# Fitting a nanobody to an acyl carrier protein

A serine marks the site: it belongs to the Asp-Ser motif where acyl carrier proteins typically carry their phosphopantetheine arm. The target is an acyl carrier protein from unclassified Roseateles, possibly a single domain of it, and the binder is a 122-residue nanobody. Nothing here is measured: the structures are predictions, and each effect comes from comparing modelled interfaces.

Target sequence: MTETSSTLREILAEAMGINTSGFGAHTLLLGVVPELDSMSVMEVVMALEQRFEIDLADDELDASVFVSFGSLERYLLRRLQMGNKAALA

Starting nanobody: QVQLVETGGGLVQAGGSLRLSCAASGNSISNYTIGWYRQAPGKQRELVAAIDSGGNTRYADSVQGRFTISRDNAKNAVYLQMNSLTPEDTAVYFCNALYIPAGGNPIFLRYWGQGTQVTVSS

This is the structural model for those sequences.
């Protein structure tokens, strides 16, 4: 949780060009943080795939995932559990 | 629905240039953000360049200054000009279209092309 949260803050900071050290579960993102636009989303998705070694290419990505830092964190944790299952198959 | 077709790949000598095209059909992509991704053998796919509906661009550090993404909405197409190519640029290049709907429909629309091979020889 803490390591995942720290890596996610780094990803968001790099994609949006802002300081994210204060981001927590309640921090609103899409539609609130102006730096989170479709360009930033595209960069975030790529960084998630790279840093967490997951494949989102075939995933139908729901915009609700980006509503808050907490929702993005929960999505990522779900995918890491699914990714472990897919890797063992 | 949107279909994307990449063209312009091929074999080129190191230091050379190529221009990739991503032609869209089925619907206009003028409101989409378009990304060029690449995947080398045995490596993960990476985003190399993107352009939004307003014409703002971003590039991966590895291609900054060498690659230029552009769009022509009248032709429903996006281009990647690749200059100063090196063998490390060898990959299949894919275009991707992303639309983030406003309002009460939260599902991103994402479409991929089939890819075009770029091979840079030393």
């Amino acid at each position: 949780m803490t390591e995942t949260s720290s890596t996610l803050r780094e990803i968001l900071a790099e994609a949006m060009g802002i300081n994210t050290s204060g981001f927590g579960a309640h921090t609103l993102l899409l539609g609130v943080v102006p730096e989170l636009d479709s360009m930033s989303v595209m960069e975030v998705v790529m960084a998630l795939e790279q840093r967490f070694e997951i494949d989102l290419a075939d995933d139908e990505l729901d915009a609700s995932v980006f509503v808050s830092f907490g929702s993005l964190e929960r999505y990522l944790l779900r995918r890491l559990q699914m990714g472990n299952k897919a890797a063992l198959a | 629905q949107v279909q994307l077709v990449e063209t312009g790949g091929g074999l080129v000598q190191a230091g050379g240039s190529l221009r990739l095209s991503c032609a869209a059909s089925g619907n206009s992509i003028s409101n989409y953000t378009i990304g060029w991704y690449r995947q080398a053998p045995g490596k993960q796919r990476e985003l190399v360049a993107a352009i939004d509906s307003g014409g703002n661009t971003r590039y991966a550090d590895s291609v900054q200054g060498r690659f230029t993404i552009s769009r022509d909405n009248a032709k429903n197409a996006v281009y990647l000009q690749m200059n100063s190519l090196t063998p490390e640029d060898t990959a299949v290049y894919f275009c991707n279209a992303l639309y983030i709907p406003a309002g009460g429909n939260p599902i991103f629309l994402r479409y991929w092309g089939q890819g075009t091979q770029v091979t840079v020889s030393s």

Residues are numbered sequentially along each chain, without an antibody numbering scheme. Replacements are always in the nanobody. Each variant is built on and compared with the baseline, the best design so far, which is initially the starting sequence.

## The CDR3 and CDR2 contacts

What does F108Y do by adding a hydroxyl to a ring in CDR3?

Result: The replacement is predicted to be tolerated, and the baseline stays. Phe108 rests against the target's Val41, Leu61, Ala63 and Phe66. Tyrosine keeps that packing and reaches Asp62, but loses a backbone hydrogen bond to Leu61. Either ring appears to suit this mostly nonpolar patch.

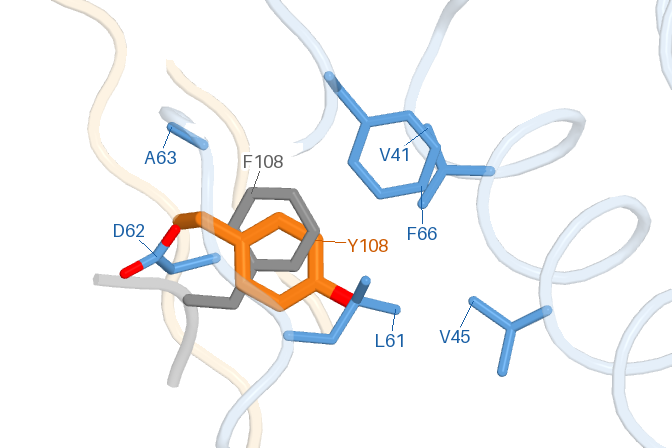
F108Y near the target's Val41, Leu61, Ala63 and Phe66, with the old side chain gray, the new one orange and target residues blue. Throughout, dashed lines are the polar contacts of just the one model drawn; the description keeps to bonds found in a majority of the models.

How does R58P in CDR2 fare together with I107V in CDR3?

Result: The pair ranks lower and is dropped. Arg58 forms salt bridges with the target's Asp37 and Glu43 and leans on Met39, while Ile107 lies against Glu60 and Asp62. The variant has no reliable modelled pose. Proline may strain the CDR2 backbone, but this comparison cannot separate the replacements.

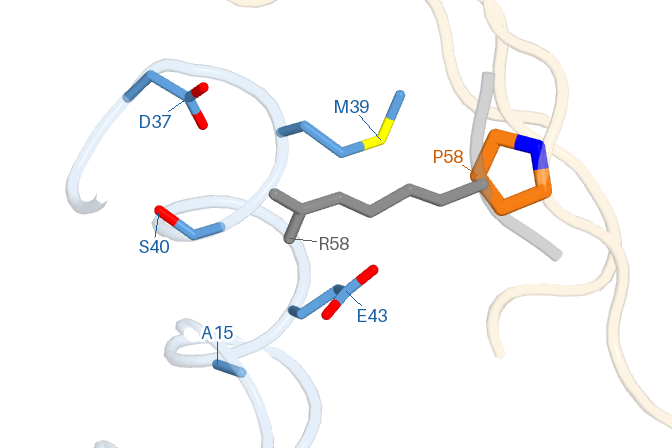
R58P beside the target's Asp37, Met39 and Glu43.

What happens when L98A shortens a side chain in CDR3?

Result: The variant underperforms in silico. Leu98 packs against Val41 and Met42 on the target's helix, and with alanine the model cannot settle on a placement. A methyl group probably leaves too much of this hydrophobic surface uncovered. Leucine stays.

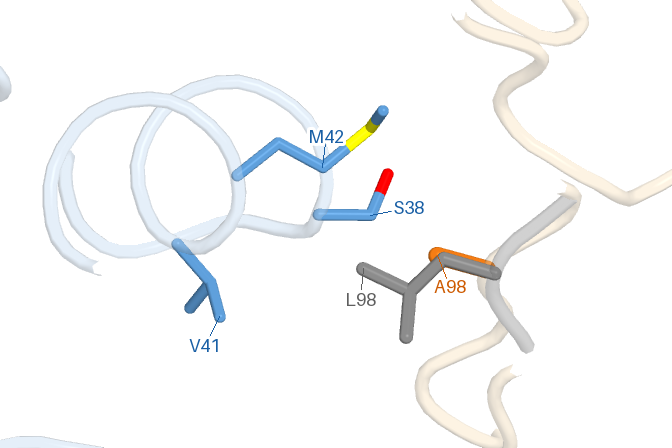
L98A facing the target's Ser38, Val41 and Met42.

## Around the target's Met39 and Met42

Can an aromatic ring stand in for a CDR2 arginine, as in R58F?

Result: The ranking is essentially unchanged, so the baseline keeps arginine. Phe58 still lies against the target's Glu43, but gives up the salt bridges and the packing on Met39. Charge pairing here seems dispensable, at least with a large side chain in its place.

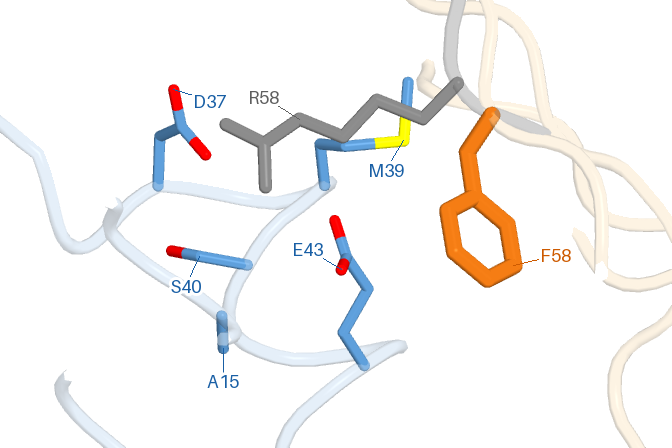
R58F near the target's Asp37, Met39 and Glu43.

What follows when D52Y puts a ring elsewhere in CDR2?

Result: The predicted effect is negative, and aspartate stays. Asp52 sits against the target's Met39, whereas the tyrosine variant yields no dependable pose. Aromatic rings often pair well with methionine, but this one may be too bulky for the space.

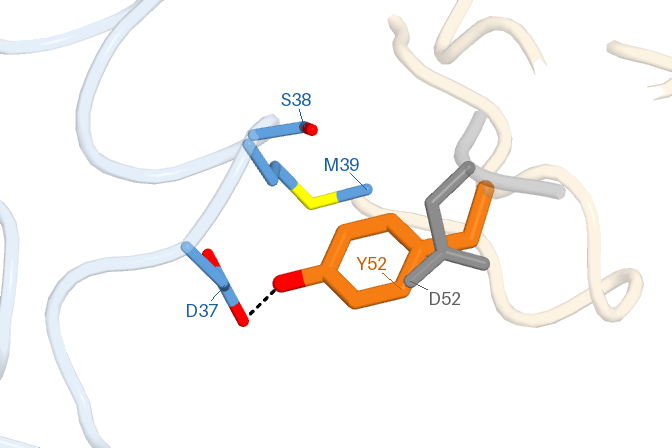
D52Y beside the target's Asp37, Ser38 and Met39.

How do D52E and T57L, both in CDR2, perform together?

Result: They rank level with the baseline and are not kept. Glu52 preserves the packing on the target's Met39 but brings its negative charge close to Asp37. Thr57 only grazes Met39, and Leu57 makes no consistent contact. Neither offers an evident new attraction.

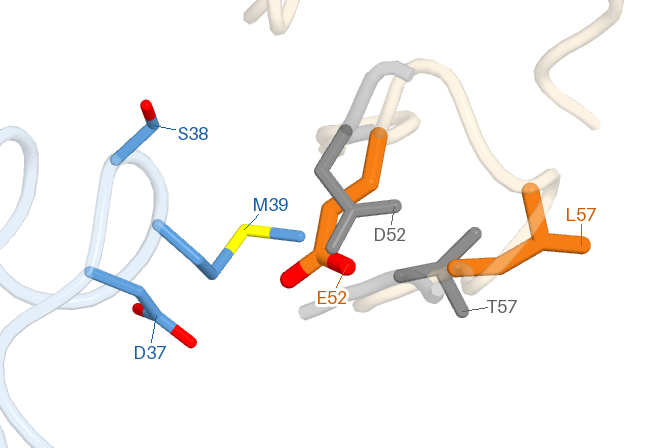
D52E and T57L with the target's Asp37, Ser38 and Met39.

What about G35R in CDR1, combined with I107V in CDR3?

Result: The combination is predicted to be severely damaging and is discarded. Gly35 just brushes the target's Met42, and Ile107 contacts Glu60 and Asp62. No trustworthy pose emerges for the variant. Burying a long, charged arginine against methionine is a plausible cause, although the valine may contribute.

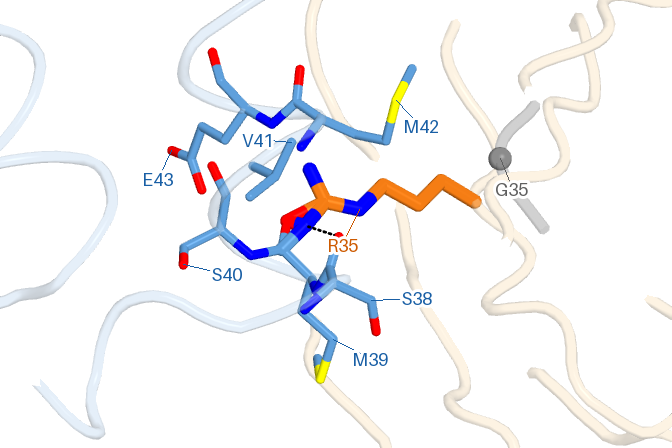
G35R facing the target's helix from Ser38 to Glu43.

Does the extra bulk of A50V in CDR2 make a difference?

Result: The predicted effect is neutral, and alanine stays. Ala50 packs on the target's Met39, and valine extends that contact to Met42. Elsewhere, the binder's Gln44 meets Ile54, Trp112 meets Ala57, and Arg110 gains a hydrogen bond to the backbone of Asp58, while Phe108 loses its packing on Leu61. These gains and losses may cancel.

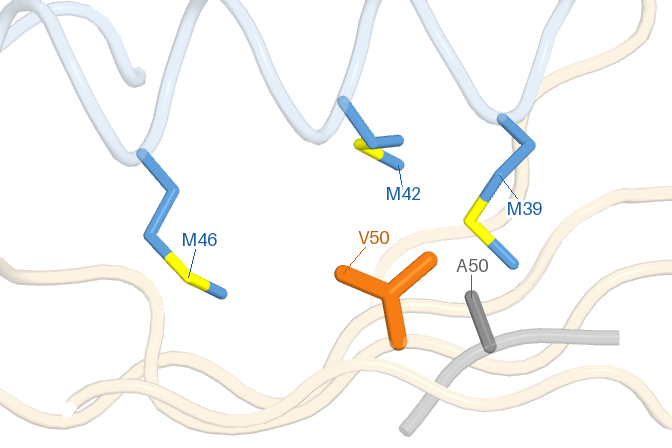
A50V among the target's Met39, Met42 and Met46.

## The rim of CDR2

What does a negative charge do in CDR2 when introduced by N56D?

Result: The variant ties with the baseline, which is retained. Asparagine and aspartate alike only skim the target's Met39, so the charge probably faces solvent.

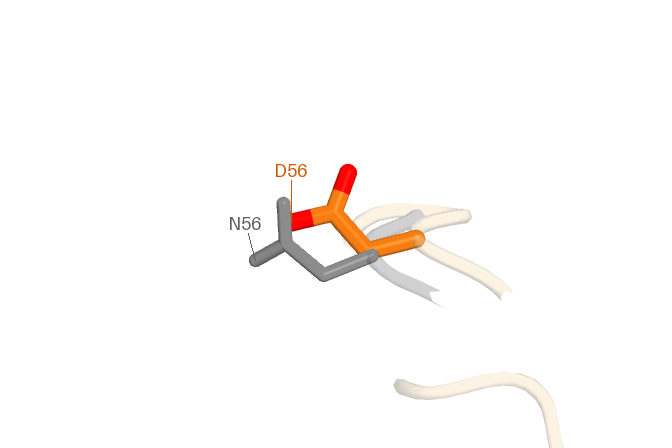
N56D, with no target residue close enough to draw.

How does the smaller polar side chain of N56S compare?

Result: It ranks neither higher nor lower and is not adopted. Serine has the same marginal contact with the target's Met39, suggesting that the amide adds little.

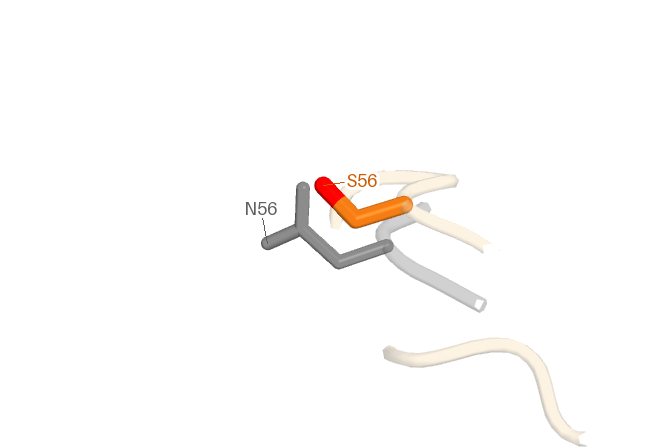
N56S, with no target residue near enough to show.

And what if N56V makes this position nonpolar?

Result: This is predicted to be tolerated, without displacing the baseline. Valine also remains at the fringe of the target's Met39. A hydrophobic group presumably needs a closer partner to be useful.

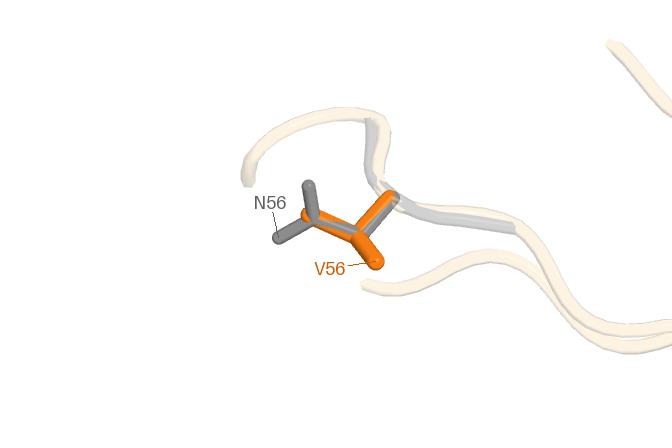
N56V, with the old binder laid onto the new pose and no target residue close enough to draw.

## Along the target's Ser38 helix

What comes of pairing G35F in CDR1 with I100L in CDR3?

Result: The pair matches the baseline in silico and is not carried forward. Phe35 packs on the target's Met42, which glycine scarcely reaches. Leu100 keeps isoleucine's contacts with Ser38 and Val41 and adds Leu30 and Asp37. The contacts do not explain why broader packing earns nothing, but they suggest that position 35 can hold nonpolar bulk.

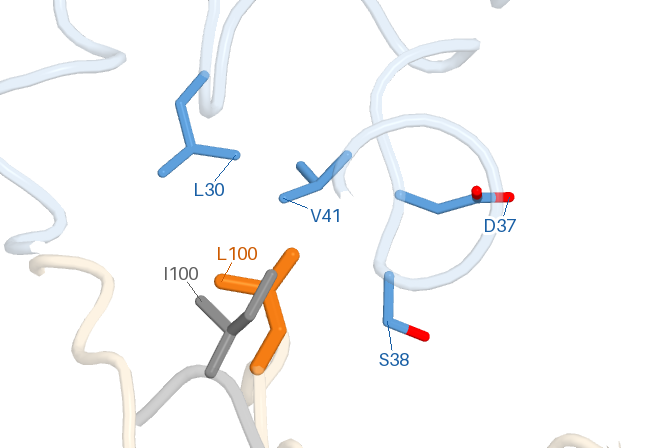
I100L near the target's Leu30, Asp37, Ser38 and Val41.

How does R58P in CDR2 behave on its own?

Result: It ranks lower, so arginine stays. In place of Arg58's contacts with the target's Asp37, Met39 and Glu43, there is no reliable pose. Phenylalanine loses the salt bridges without penalty, so the likelier cause is proline's constrained backbone or short reach. This replacement could account for the earlier paired result without I107V.

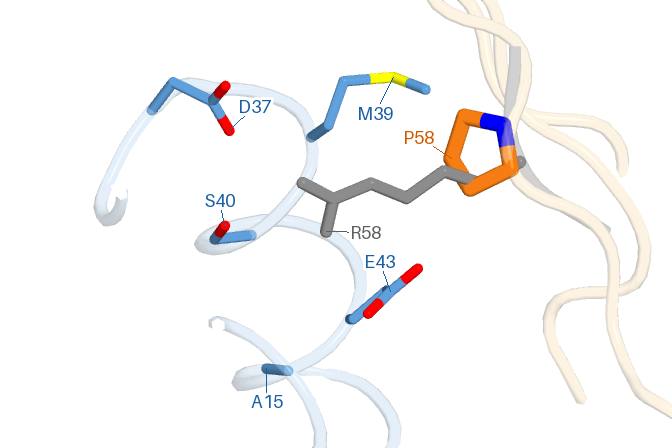
R58P, with the variant laid onto the earlier design's pose, near the target's Asp37, Met39 and Glu43.

What is the effect of T33I in CDR1 alongside I107L in CDR3?

Result: The variant underperforms in silico and is set aside. Thr33 hydrogen-bonds to the target's Ser38 and packs against it and Met42, while Ile107 adjoins Glu60 and Asp62. The variant's placement is uncertain. Isoleucine lacks a hydroxyl and may crowd the helix, but neither replacement is isolated.

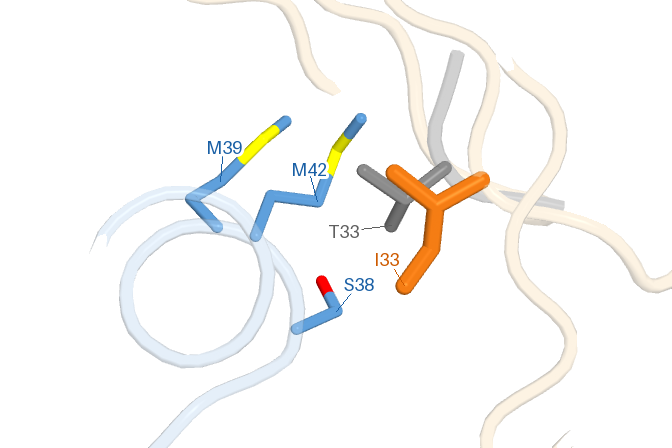
T33I beside the target's Ser38, Met39 and Met42.

Does N96K, a positive charge at the base of CDR3, matter?

Result: The ranking holds steady, and the baseline is unchanged. Like asparagine, lysine makes only glancing contact with the target's Met42, and it finds no acidic partner on the target.

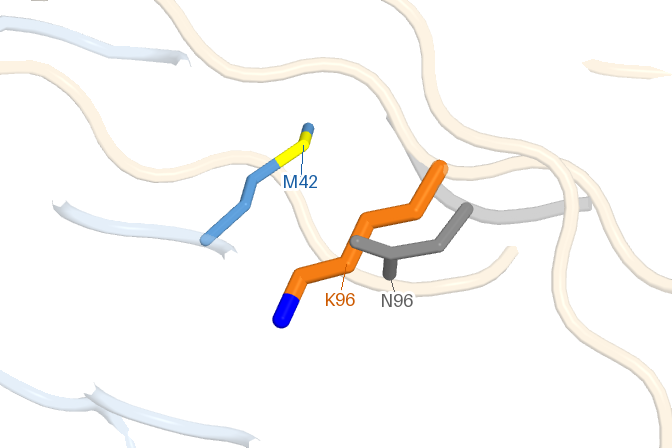
N96K near the target's Met42.

## CDR3 and the target's Leu61 to Phe66 stretch

What happens when F108Q exchanges a CDR3 ring for a polar amide?

Result: The variant outperforms the baseline in silico and replaces it. Gln108 gives up the ring's packing on the target's Val41, Leu61, Ala63 and Phe66, and only brushes Asp59 and Leu61. However, the binder's Leu109 now packs on Leu61 and takes over the backbone hydrogen bond to it, while Pro101 meets Ala63. The gain probably comes from a rearranged loop more than from glutamine's own contacts.

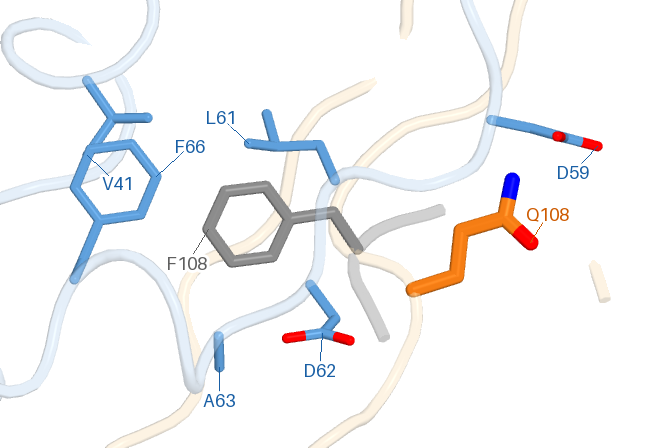
F108Q near the target's Val41, Asp59, Leu61, Ala63 and Phe66.

On this Gln108 baseline, how do P101S and I107K in CDR3 fare?

Result: Together they are predicted to be advantageous, and both join the baseline. Ser101 loses proline's packing on the target's Ala63 and just grazes Leu30. Ile107 by now only skims Leu61, Asp62 and Ala63, and Lys107 lightly touches Asp62. Meanwhile, the binder's Ile100 gains packing on Phe66 and a backbone hydrogen bond to Ser38, as Thr33 loses its own bond to that serine. Removing proline may let the loop settle, and lysine may suit the acidic surroundings, but the credit cannot be divided.

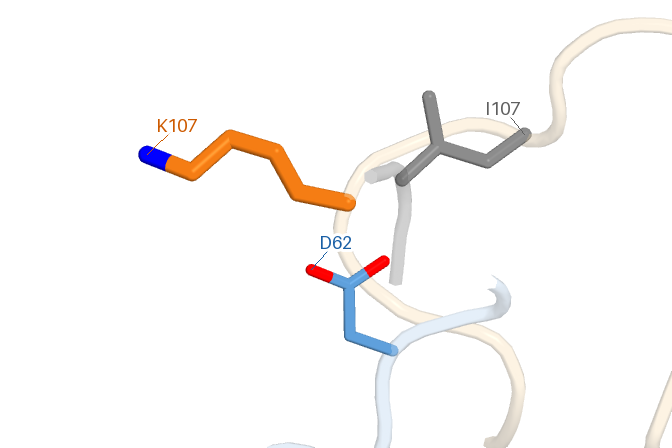
I107K beside the target's Asp62.

With Ser101 and Lys107 in place, what does the reversal Q108F do?

Result: It ranks higher and becomes the baseline. Gln108 hardly reaches the target's Leu61, whereas phenylalanine packs against Leu61, Asp62, Ala63 and Phe66. The preference at position 108 has flipped, which suggests that the ring's value depends on how the surrounding loop presents it.

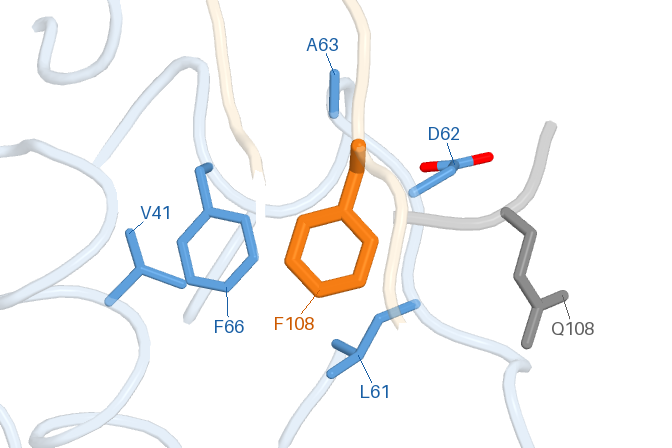
Q108F, with the old binder laid onto the new pose, near the target's Leu61, Asp62, Ala63 and Phe66.

## The whole interface

The best design overall is this last variant. It differs from the start only by P101S and I107K, yet it ranks far higher and its predicted interface is confident.

Final nanobody: QVQLVETGGGLVQAGGSLRLSCAASGNSISNYTIGWYRQAPGKQRELVAAIDSGGNTRYADSVQGRFTISRDNAKNAVYLQMNSLTPEDTAVYFCNALYISAGGNPKFLRYWGQGTQVTVSS

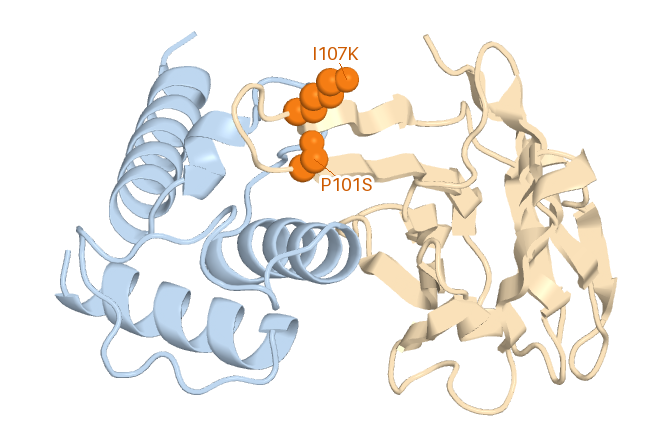
The final complex, with the target pale blue, the binder pale orange and side chains that differ from the start as orange spheres.

The predictions favor nonpolar cover for the target's Met39, Val41, Met42 and Met46. The binder's Leu98 lies against Val41 and Met42, framework residues Tyr37 and Leu47 cover Met42 and Met46, and Thr33, Ala50 and Asp52 meet Met39. Position 58 takes a large side chain, either arginine paired with the target's Glu43 or phenylalanine resting against it.

In CDR3, the predictions favor Ser101 and Lys107 together, with branched, hydrophobic Ile100 spanning the target's Leu30, Ser38, Val41 and Phe66. In that setting, position 108 prefers phenylalanine to glutamine against Leu61, Ala63 and Phe66. The binder's Arg110 and Gln44 add hydrogen bonds to the target's backbone at Leu56 and Glu49.

The models argue against alanine at binder position 98, tyrosine at 52 and proline at 58. Arginine at 35 and isoleucine at 33 are also suspect, though each is tested only alongside a replacement at 107. The replacements tried at the peripheral positions 56 and 96 offer no predicted gain.